The binder covers a helical surface on a choline transporter sequence from Gammaproteobacteria. Two stretches of the target chain form this surface, mixing hydrophobic side chains with glutamates and histidines. The binder is a nanobody, which reaches it with three loops, CDR1, CDR2 and CDR3.

Target sequence: MVKRFIDEVVSEAMEMVSQELEKQSTPSHIDRSRDDRITFEVDLGDDMNFIYETRLRYYNQPSFALSGMTDEEKDEEHRYYRAEIHLKEGGQDYDIMGWNKEQIIHDILDQYEKHIHFLHLLGKK

Starting nanobody: QVQLVESGGGLVQAGGSLRLSCAASGFSLSLSTVYWYRQAPGKEREWVAAIIVLIDSTEYADSVKGRFTISRDNAKNTVYLQMNSLKPEDTAVYYCYVTHGGGYWGQGTQVTVSA

Modelled complex:
Amino acid sequence: MVKRFIDEVVSEAMEMVSQELEKQSTPSHIDRSRDDRITFEVDLGDDMNFIYETRLRYYNQPSFALSGMTDEEKDEEHRYYRAEIHLKEGGQDYDIMGWNKEQIIHDILDQYEKHIHFLHLLGKK
Amino acid sequence: QVQLVESGGGLVQAGGSLRLSCAASGFSLSLSTVYWYRQAPGKEREWVAAIIVLIDSTEYADSVKGRFTISRDNAKNTVYLQMNSLKPEDTAVYYCYVTHGGGYWGQGTQVTVSA
């Protein structure tokens, strides 16, 4: 279930952005080699690459924090999963679990534009 | 050089229509989210509509839903705001905004709707 979110929803969002970048002659790559993550990388030369990585991360919760869960959800040992975004320049990791494709595309584009702006401020373009 | 230019504003009677254009040069809108804002005299600037250009995904403020339509023309690197059934309260300077390069505002285009 959580892996399907990564492999289908997040993956498709990354593919759509990658295709548009390719039309503009900007190379990009989606790395699916690890079971616990999917990484979108845009090649901007040298150490300037944009990296948008979605990692599956697992957390335990006390049972009182699980109120409202169905019996099936509780059978997963009072655990929940996050799909956390990790960016090259850092910042707070944040959870995108349950986002739709449009929200994820918007986020990738927003983070990409911030990265480009940051490079411009550093004089790297 | 990066430019964002609005056009298409003017004077129109209530119930009429106008189409605003937001043309970009120096960068591609296809990877941007384009926003329309408006500011009436003495009021704060308010959001009107937005489009995620890559996927043609649109959202509207409640006050304009059903009357305004945002669209794109990627070949012209331009986003449009079709405004129908205009009301006097739509009178404002309309601005397009993109987050490219830390944010660019256009200069604005005046829309005046007479009773």
């Amino acid at each position: 279930m959580v892996k399907r979110f990564i492999d289908e929803v997040v993956s498709e969002a990354m593919e759509m952005v990658s295709q548009e970048l390719e039309k503009q002659s900007t190379p990009s790559h989606i790395d699916r080699s690890r079971d616990d993550r999917i990484t979108f990388e845009v090649d901007l030369g040298d150490d300037m690459n944009f990296i948008y990585e979605t990692r599956l991360r697992y957390y335990n919760q006390p049972s009182f924090a699980l109120s409202g869960m169905t019996d099936e959800e509780k059978d997963e040992e009072h655990r929940y999963y996050r799909a956390e975004i990790h960016l090259k320049e850092g910042g707070q990791d944040y959870d995108i679990m349950g986002w739709n494709k449009e929200q994820i595309i918007h986020d990738i584009l927003d983070q990409y534009e911030k990265h480009i702006h940051f490079l411009h401020l550093l004089g790297k373009k | 050089q990066v430019q964002l230019v609005e056009s298409g504003g003017g004077l129109v009677q209530a119930g009429g229509s106008l189409r605003l254009s937001c043309a970009a040069s120096g960068f591609s809108l296809s990877l941007s989210t384009v926003y329309w804002y408006r500011q009436a005299p003495g009021k704060e600037r308010e959001w009107v509509a937005a489009i995620i250009v890559l996927i043609d995904s649109t959202e509207y403020a409640d006050s304009v839903k059903g009357r305004f339509t945002i669209s794109r023309d990627n070949a012209k690197n331009t986003v449009y705001l079709q405004m129908n059934s205009l009301k006097p309260e739509d009178t404002a300077v309309y601005y397009c905004y993109v987050t490219h390069g830390g944010g660019y505002w256009g200069q604005g285009t005046q829309v005046t709707v007479s009773a």

All structures and outcomes here are a model's predictions, plausible but untested by experiment. Residues are numbered sequentially along each chain, without an antibody numbering scheme. Mutations are always in the binder, and each mutant is compared with the parent sequence, the best design up to that point.

## Mutant 1: positions 55 and 101

Problem: In CDR2, Ile55 rests against target Met16, Glu102 and Ile105. In CDR3, the Gly101 backbone hydrogen-bonds to target His117. What does p.Ile55Ala+p.Gly101Gln do?

Solution: The mutant is predicted to bind better and becomes the parent sequence. Ala55 touches only Glu102, while Gln101 adds a backbone hydrogen bond to target Glu113. Binder Leu31 and Leu54 gain contact with target Gln24 and Ile105 respectively, and binder Ser57 trades its hydrogen bond to Glu102 for packing. The loops may settle more snugly, though neither mutation can be credited alone.

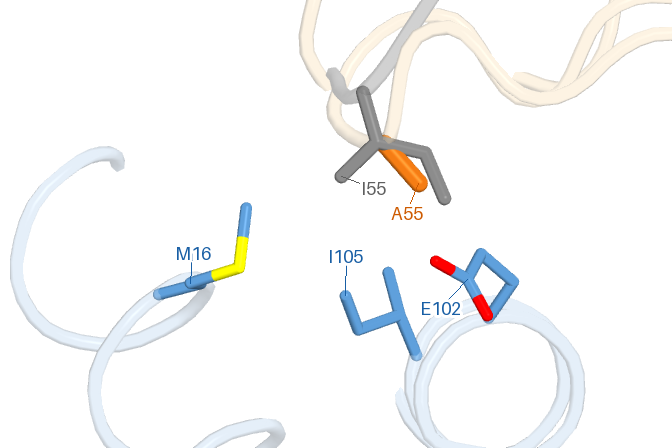
p.Ile55Ala beside target Met16, Glu102 and Ile105, with the old side chain gray, the new one orange and target residues blue. Dashes in these pictures mark polar contacts in a single prediction; a bond that most other predictions lack is treated as absent in the text.

## Mutant 2: positions 28 and 99

Problem: Ser28 in CDR1 hydrogen-bonds to target Gln24, and Thr99 in CDR3 grazes target Glu113. How does p.Ser28His+p.Thr99Asn fare?

Solution: Predicted binding is better, and both mutations are kept. His28 lies against Gln24, and Asn99 brushes target Asp110 and Glu113. Binder Ala55 now meets target Ile105, while binder Thr33 loosens from target His106. The broad histidine ring may repay the lost hydrogen bond, but its effect is not isolated.

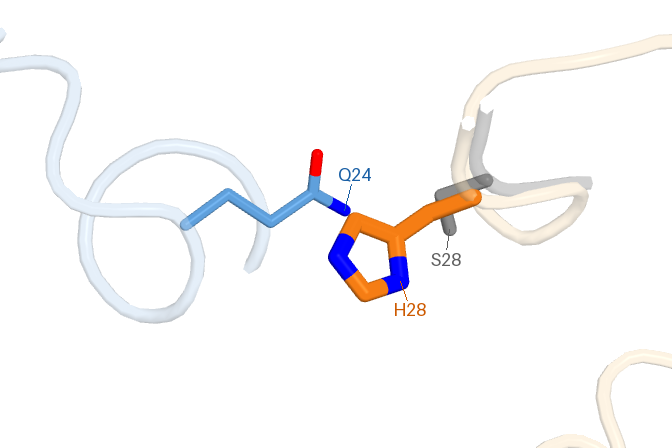
p.Ser28His beside target Gln24.

## Mutant 3: position 101

Problem: Gln101 holds target Glu113 through a backbone hydrogen bond. What follows from p.Gln101Leu?

Solution: This mutant is predicted to bind better and is carried forward. Leu101 keeps the backbone bond and nestles against target Ile116, His117 and His120. Its hydrophobic side chain probably covers the isoleucine and histidine rings better than a polar amide can.

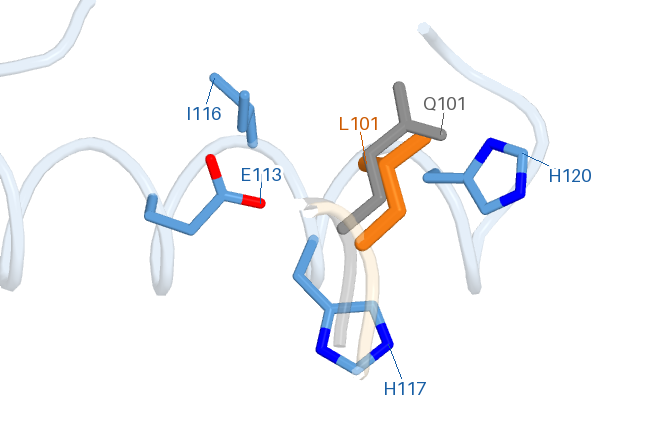
p.Gln101Leu with target Glu113, Ile116, His117 and His120.

## Mutant 4: positions 54 and 99

Problem: Leu54 in CDR2 sits among target Met16, Val17, Glu20, Ile105 and Leu109, while Asn99 skims target Asp110 and Glu113. What about p.Leu54Ser+p.Asn99Met?

Solution: It is predicted to bind far worse, so the parent sequence stands. The model cannot place the binder reliably. Small, polar serine probably leaves a largely hydrophobic patch unfilled, although Met99 may contribute.

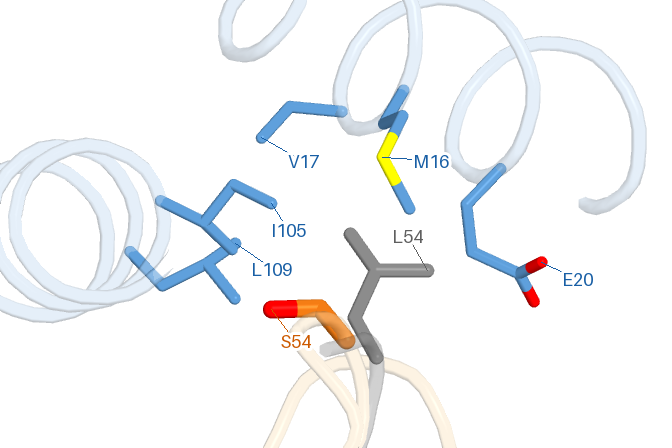
p.Leu54Ser laid onto the parent's pose, with target Met16, Val17, Glu20, Ile105 and Leu109.

## Mutant 5: positions 31 and 33

Problem: In CDR1, Leu31 contacts target Glu20, Leu21, Gln24 and Leu109, and Thr33 just reaches target His106. How does p.Leu31Phe+p.Thr33Asn compare?

Solution: Predicted binding is far worse, with no dependable pose, and the pair is dropped. A rigid phenyl ring may crowd the space leucine fits, but Asn33 could share the blame.

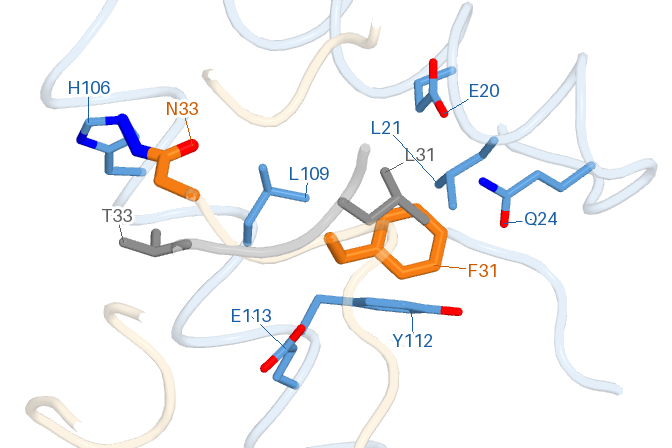
p.Leu31Phe+p.Thr33Asn with target Glu20, Leu21, Gln24, His106, Leu109, Tyr112 and Glu113.

## Mutant 6: positions 52 and 102

Problem: Ile52 in CDR2 leans on target His106, and Gly102 in CDR3 grazes target His117. What happens with p.Ile52Thr+p.Gly102Thr?

Solution: The mutant is predicted to bind far worse and is discarded. Its placement is uncertain. Threonine might offer His106 too little nonpolar surface, restrict CDR3 where glycine is flexible, or both.

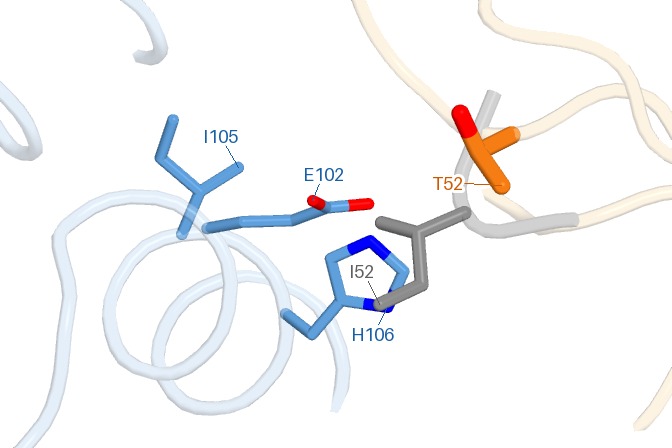
p.Ile52Thr near target Glu102, Ile105 and His106.

## Mutant 7: position 52

Problem: With Ile52 lying against target His106, what does p.Ile52His do alone?

Solution: It is predicted to bind far worse, and isoleucine stays. No convincing complex emerges. This site seems to prefer an aliphatic side chain to a flat, polar ring.

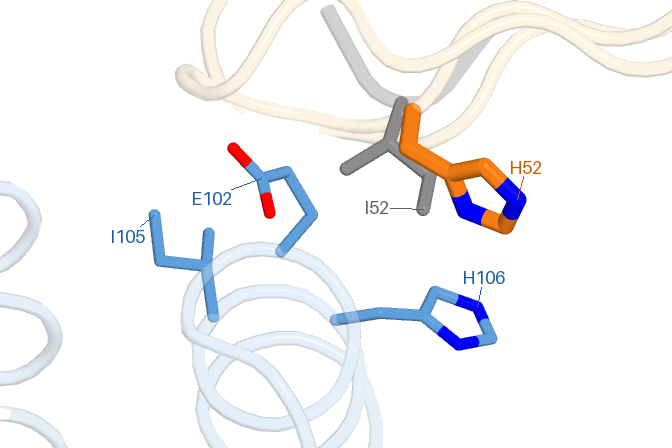
p.Ile52His laid onto the parent's pose, with target Glu102, Ile105 and His106.

## Mutant 8: position 55

Problem: Ala55 touches target Glu102 and Ile105. What is the effect of p.Ala55His?

Solution: Modelled binding is far worse, without a trustworthy pose, so alanine remains. Since isoleucine fits here in the starting design, histidine's shape or polarity is a likelier cause than added size alone.

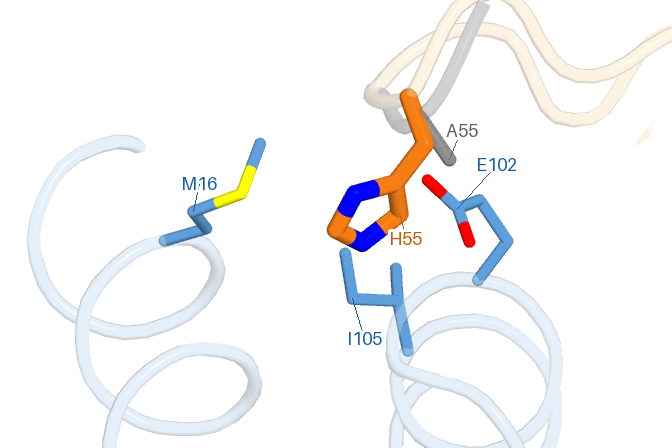
p.Ala55His laid onto the parent's pose, with target Met16, Glu102 and Ile105.

## Mutant 9: position 102

Problem: Gly102 makes only glancing contact with target His117. How does p.Gly102Asn fare?

Solution: It is predicted to bind worse and is not kept. Asn102 packs against His117, so the contacts do not explain the loss. Perhaps the loop relies on glycine's backbone freedom.

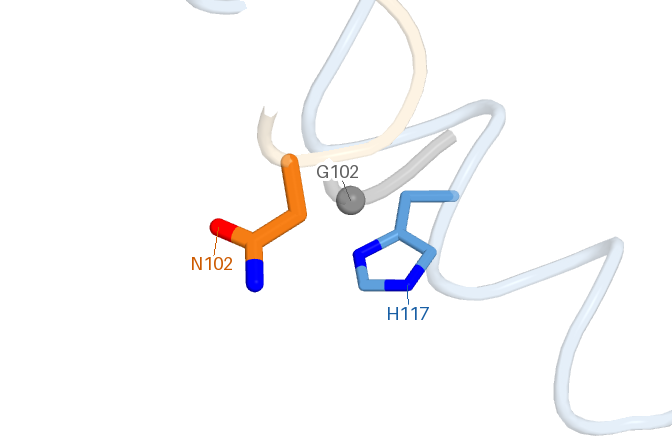
p.Gly102Asn beside target His117.

## Mutant 10: positions 55 and 57

Problem: In CDR2, Ala55 meets target Glu102 and Ile105, and Ser57 also meets Glu102. What does p.Ala55Ile+p.Ser57Leu bring?

Solution: Predicted binding is about the same, and the parent sequence is retained. Both positions keep their partners, while binder Leu54 loses target Ile105. The extra bulk apparently finds nothing more to grip.

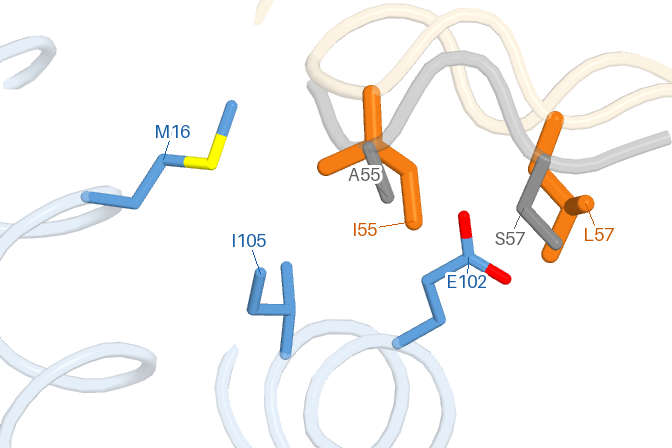
p.Ala55Ile+p.Ser57Leu with target Met16, Glu102 and Ile105.

## Mutant 11: positions 30 and 35

Problem: In CDR1, Ser30 hydrogen-bonds to target Glu20 and Gln24, and Tyr35 brushes target His106. What comes of p.Ser30Tyr+p.Tyr35Gln?

Solution: The pair is predicted to bind far worse and is set aside. Tyr30 still touches Glu20 but makes neither bond, Gln35 has no consistent partner, and binder Leu31 loses Gln24. The missing hydrogen bonds are a plausible cause, though Gln35 may matter too.

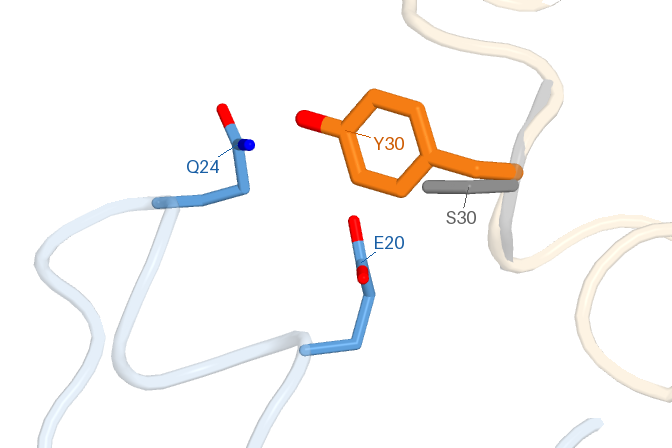
p.Ser30Tyr with target Glu20 and Gln24.

## Mutant 12: position 102

Problem: Gly102 lies at the fringe of target His117. How does a branched hydrophobic residue, p.Gly102Ile, do there?

Solution: Binding is predicted to be far worse, so glycine stays. Ile102 does rest on His117, but its bulk may strain the loop.

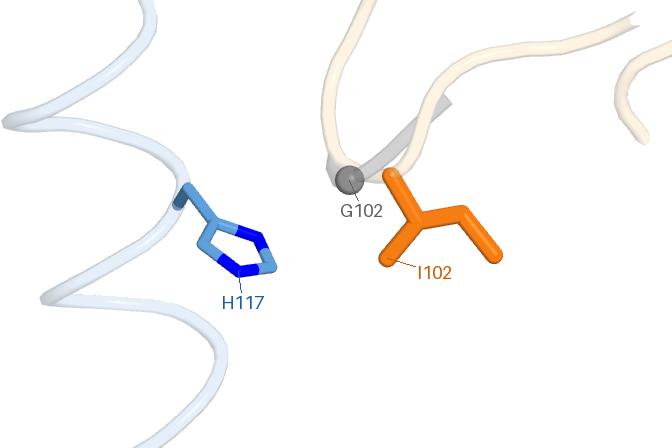
p.Gly102Ile beside target His117.

## Mutant 13: position 102

Problem: Leucine branches farther from the backbone than isoleucine. What does p.Gly102Leu do where glycine skims target His117?

Solution: It too is predicted to bind far worse and is dropped. Leu102 also packs against His117, suggesting that the branch point is not the deciding factor.

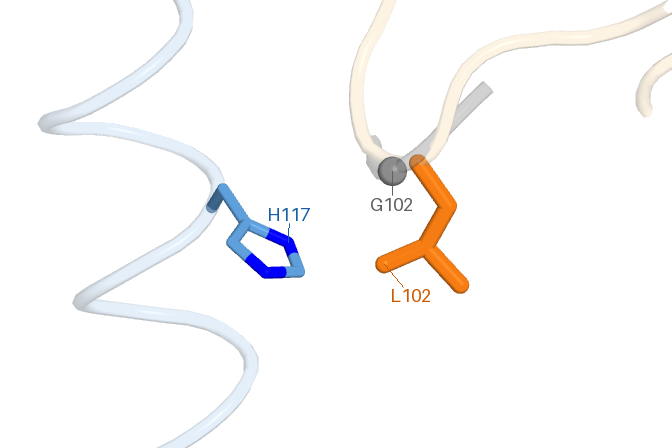
p.Gly102Leu beside target His117.

## Mutant 14: position 30

Problem: Ser30 sits against target Glu20 and hydrogen-bonds to it and to Gln24. What about p.Ser30Thr?

Solution: Predicted binding is essentially unchanged, and serine is retained. Thr30 preserves the packing and both bonds, probably because it also carries a hydroxyl close to the backbone.

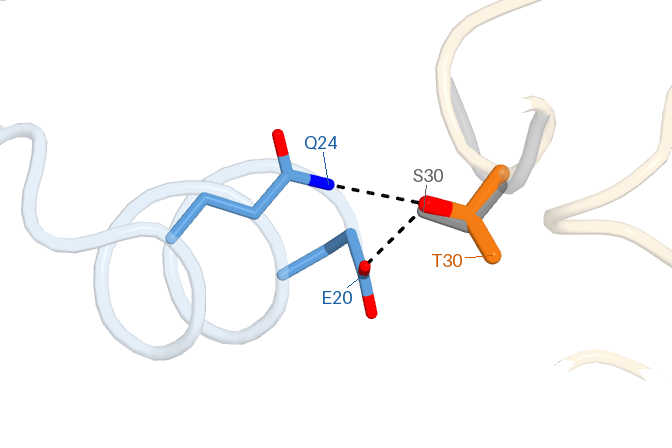
p.Ser30Thr with target Glu20 and Gln24.

## Mutant 15: positions 57 and 102

Problem: Ser57 contacts target Glu102, and binder Gly102 grazes target His117. How does p.Ser57Thr+p.Gly102Asn compare?

Solution: It is predicted to bind far worse and is not adopted. Thr57 rests on Glu102 and Asn102 on His117. The loss exceeds that of p.Gly102Asn alone, so Thr57 seems to add a cost that the contacts do not explain.

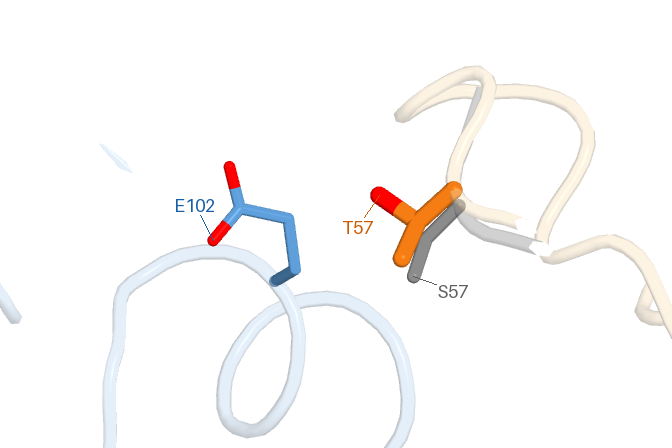
p.Ser57Thr beside target Glu102.

## Mutant 16: position 102

Problem: Gly102 hardly reaches target His117. What does the long, charged side chain of p.Gly102Arg do?

Solution: The mutant is predicted to bind worse, leaving the parent sequence in place. Arg102 only brushes His117, and presumably sacrifices glycine's flexibility for little return.

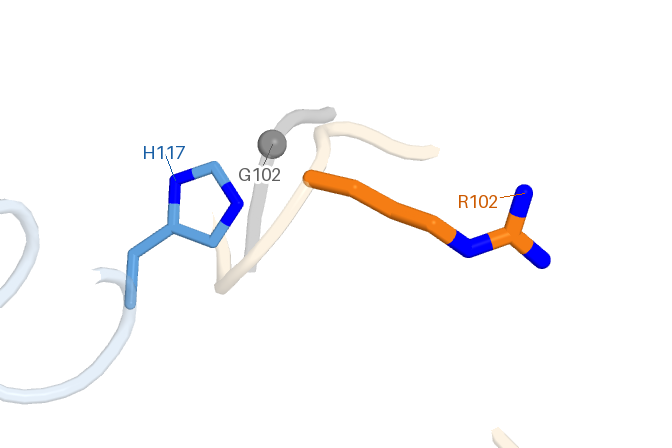
p.Gly102Arg beside target His117.

## What the target wants

The best design is mutant 3, carrying p.Ser28His+p.Ile55Ala+p.Thr99Asn+p.Gly101Leu relative to the start. It is predicted to bind far better than the starting nanobody, with a confidently modelled interface.

Final sequence: QVQLVESGGGLVQAGGSLRLSCAASGFHLSLSTVYWYRQAPGKEREWVAAIIVLADSTEYADSVKGRFTISRDNAKNTVYLQMNSLKPEDTAVYYCYVNHLGGYWGQGTQVTVSA

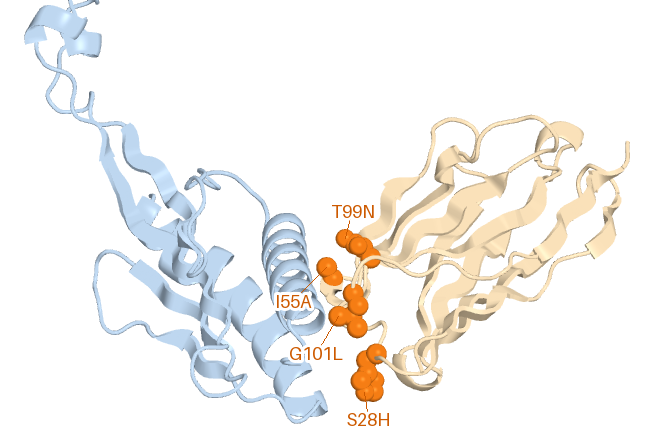
The final complex, with the target pale blue, the binder pale orange and side chains that differ from the start as orange spheres.

The predictions favor aliphatic side chains on all three binder loops: Leu31 against target Leu21 and Leu109, Ile52 against His106, Leu54 among Met16, Val17, Ile105 and Leu109, and Leu101 against Ile116, His117 and His120. Leucine at 101 is the only gain traced to a single mutation.

Around these, they favor serine or threonine at binder position 30 for hydrogen bonds to target Glu20 and Gln24. The best design also sets His28 against Gln24, and bonds to target Glu113 through His100 and the backbone of Leu101. Binder positions 55 and 57 do about equally well as alanine and serine or as isoleucine and leucine.

The predictions argue against histidine at binder positions 52 and 55, and against replacing Gly102, even where a side chain adds contact. Tyr30, Phe31, Thr52, Ser54 and Thr57 also look unfavorable in the binder, although each appears only alongside a second mutation.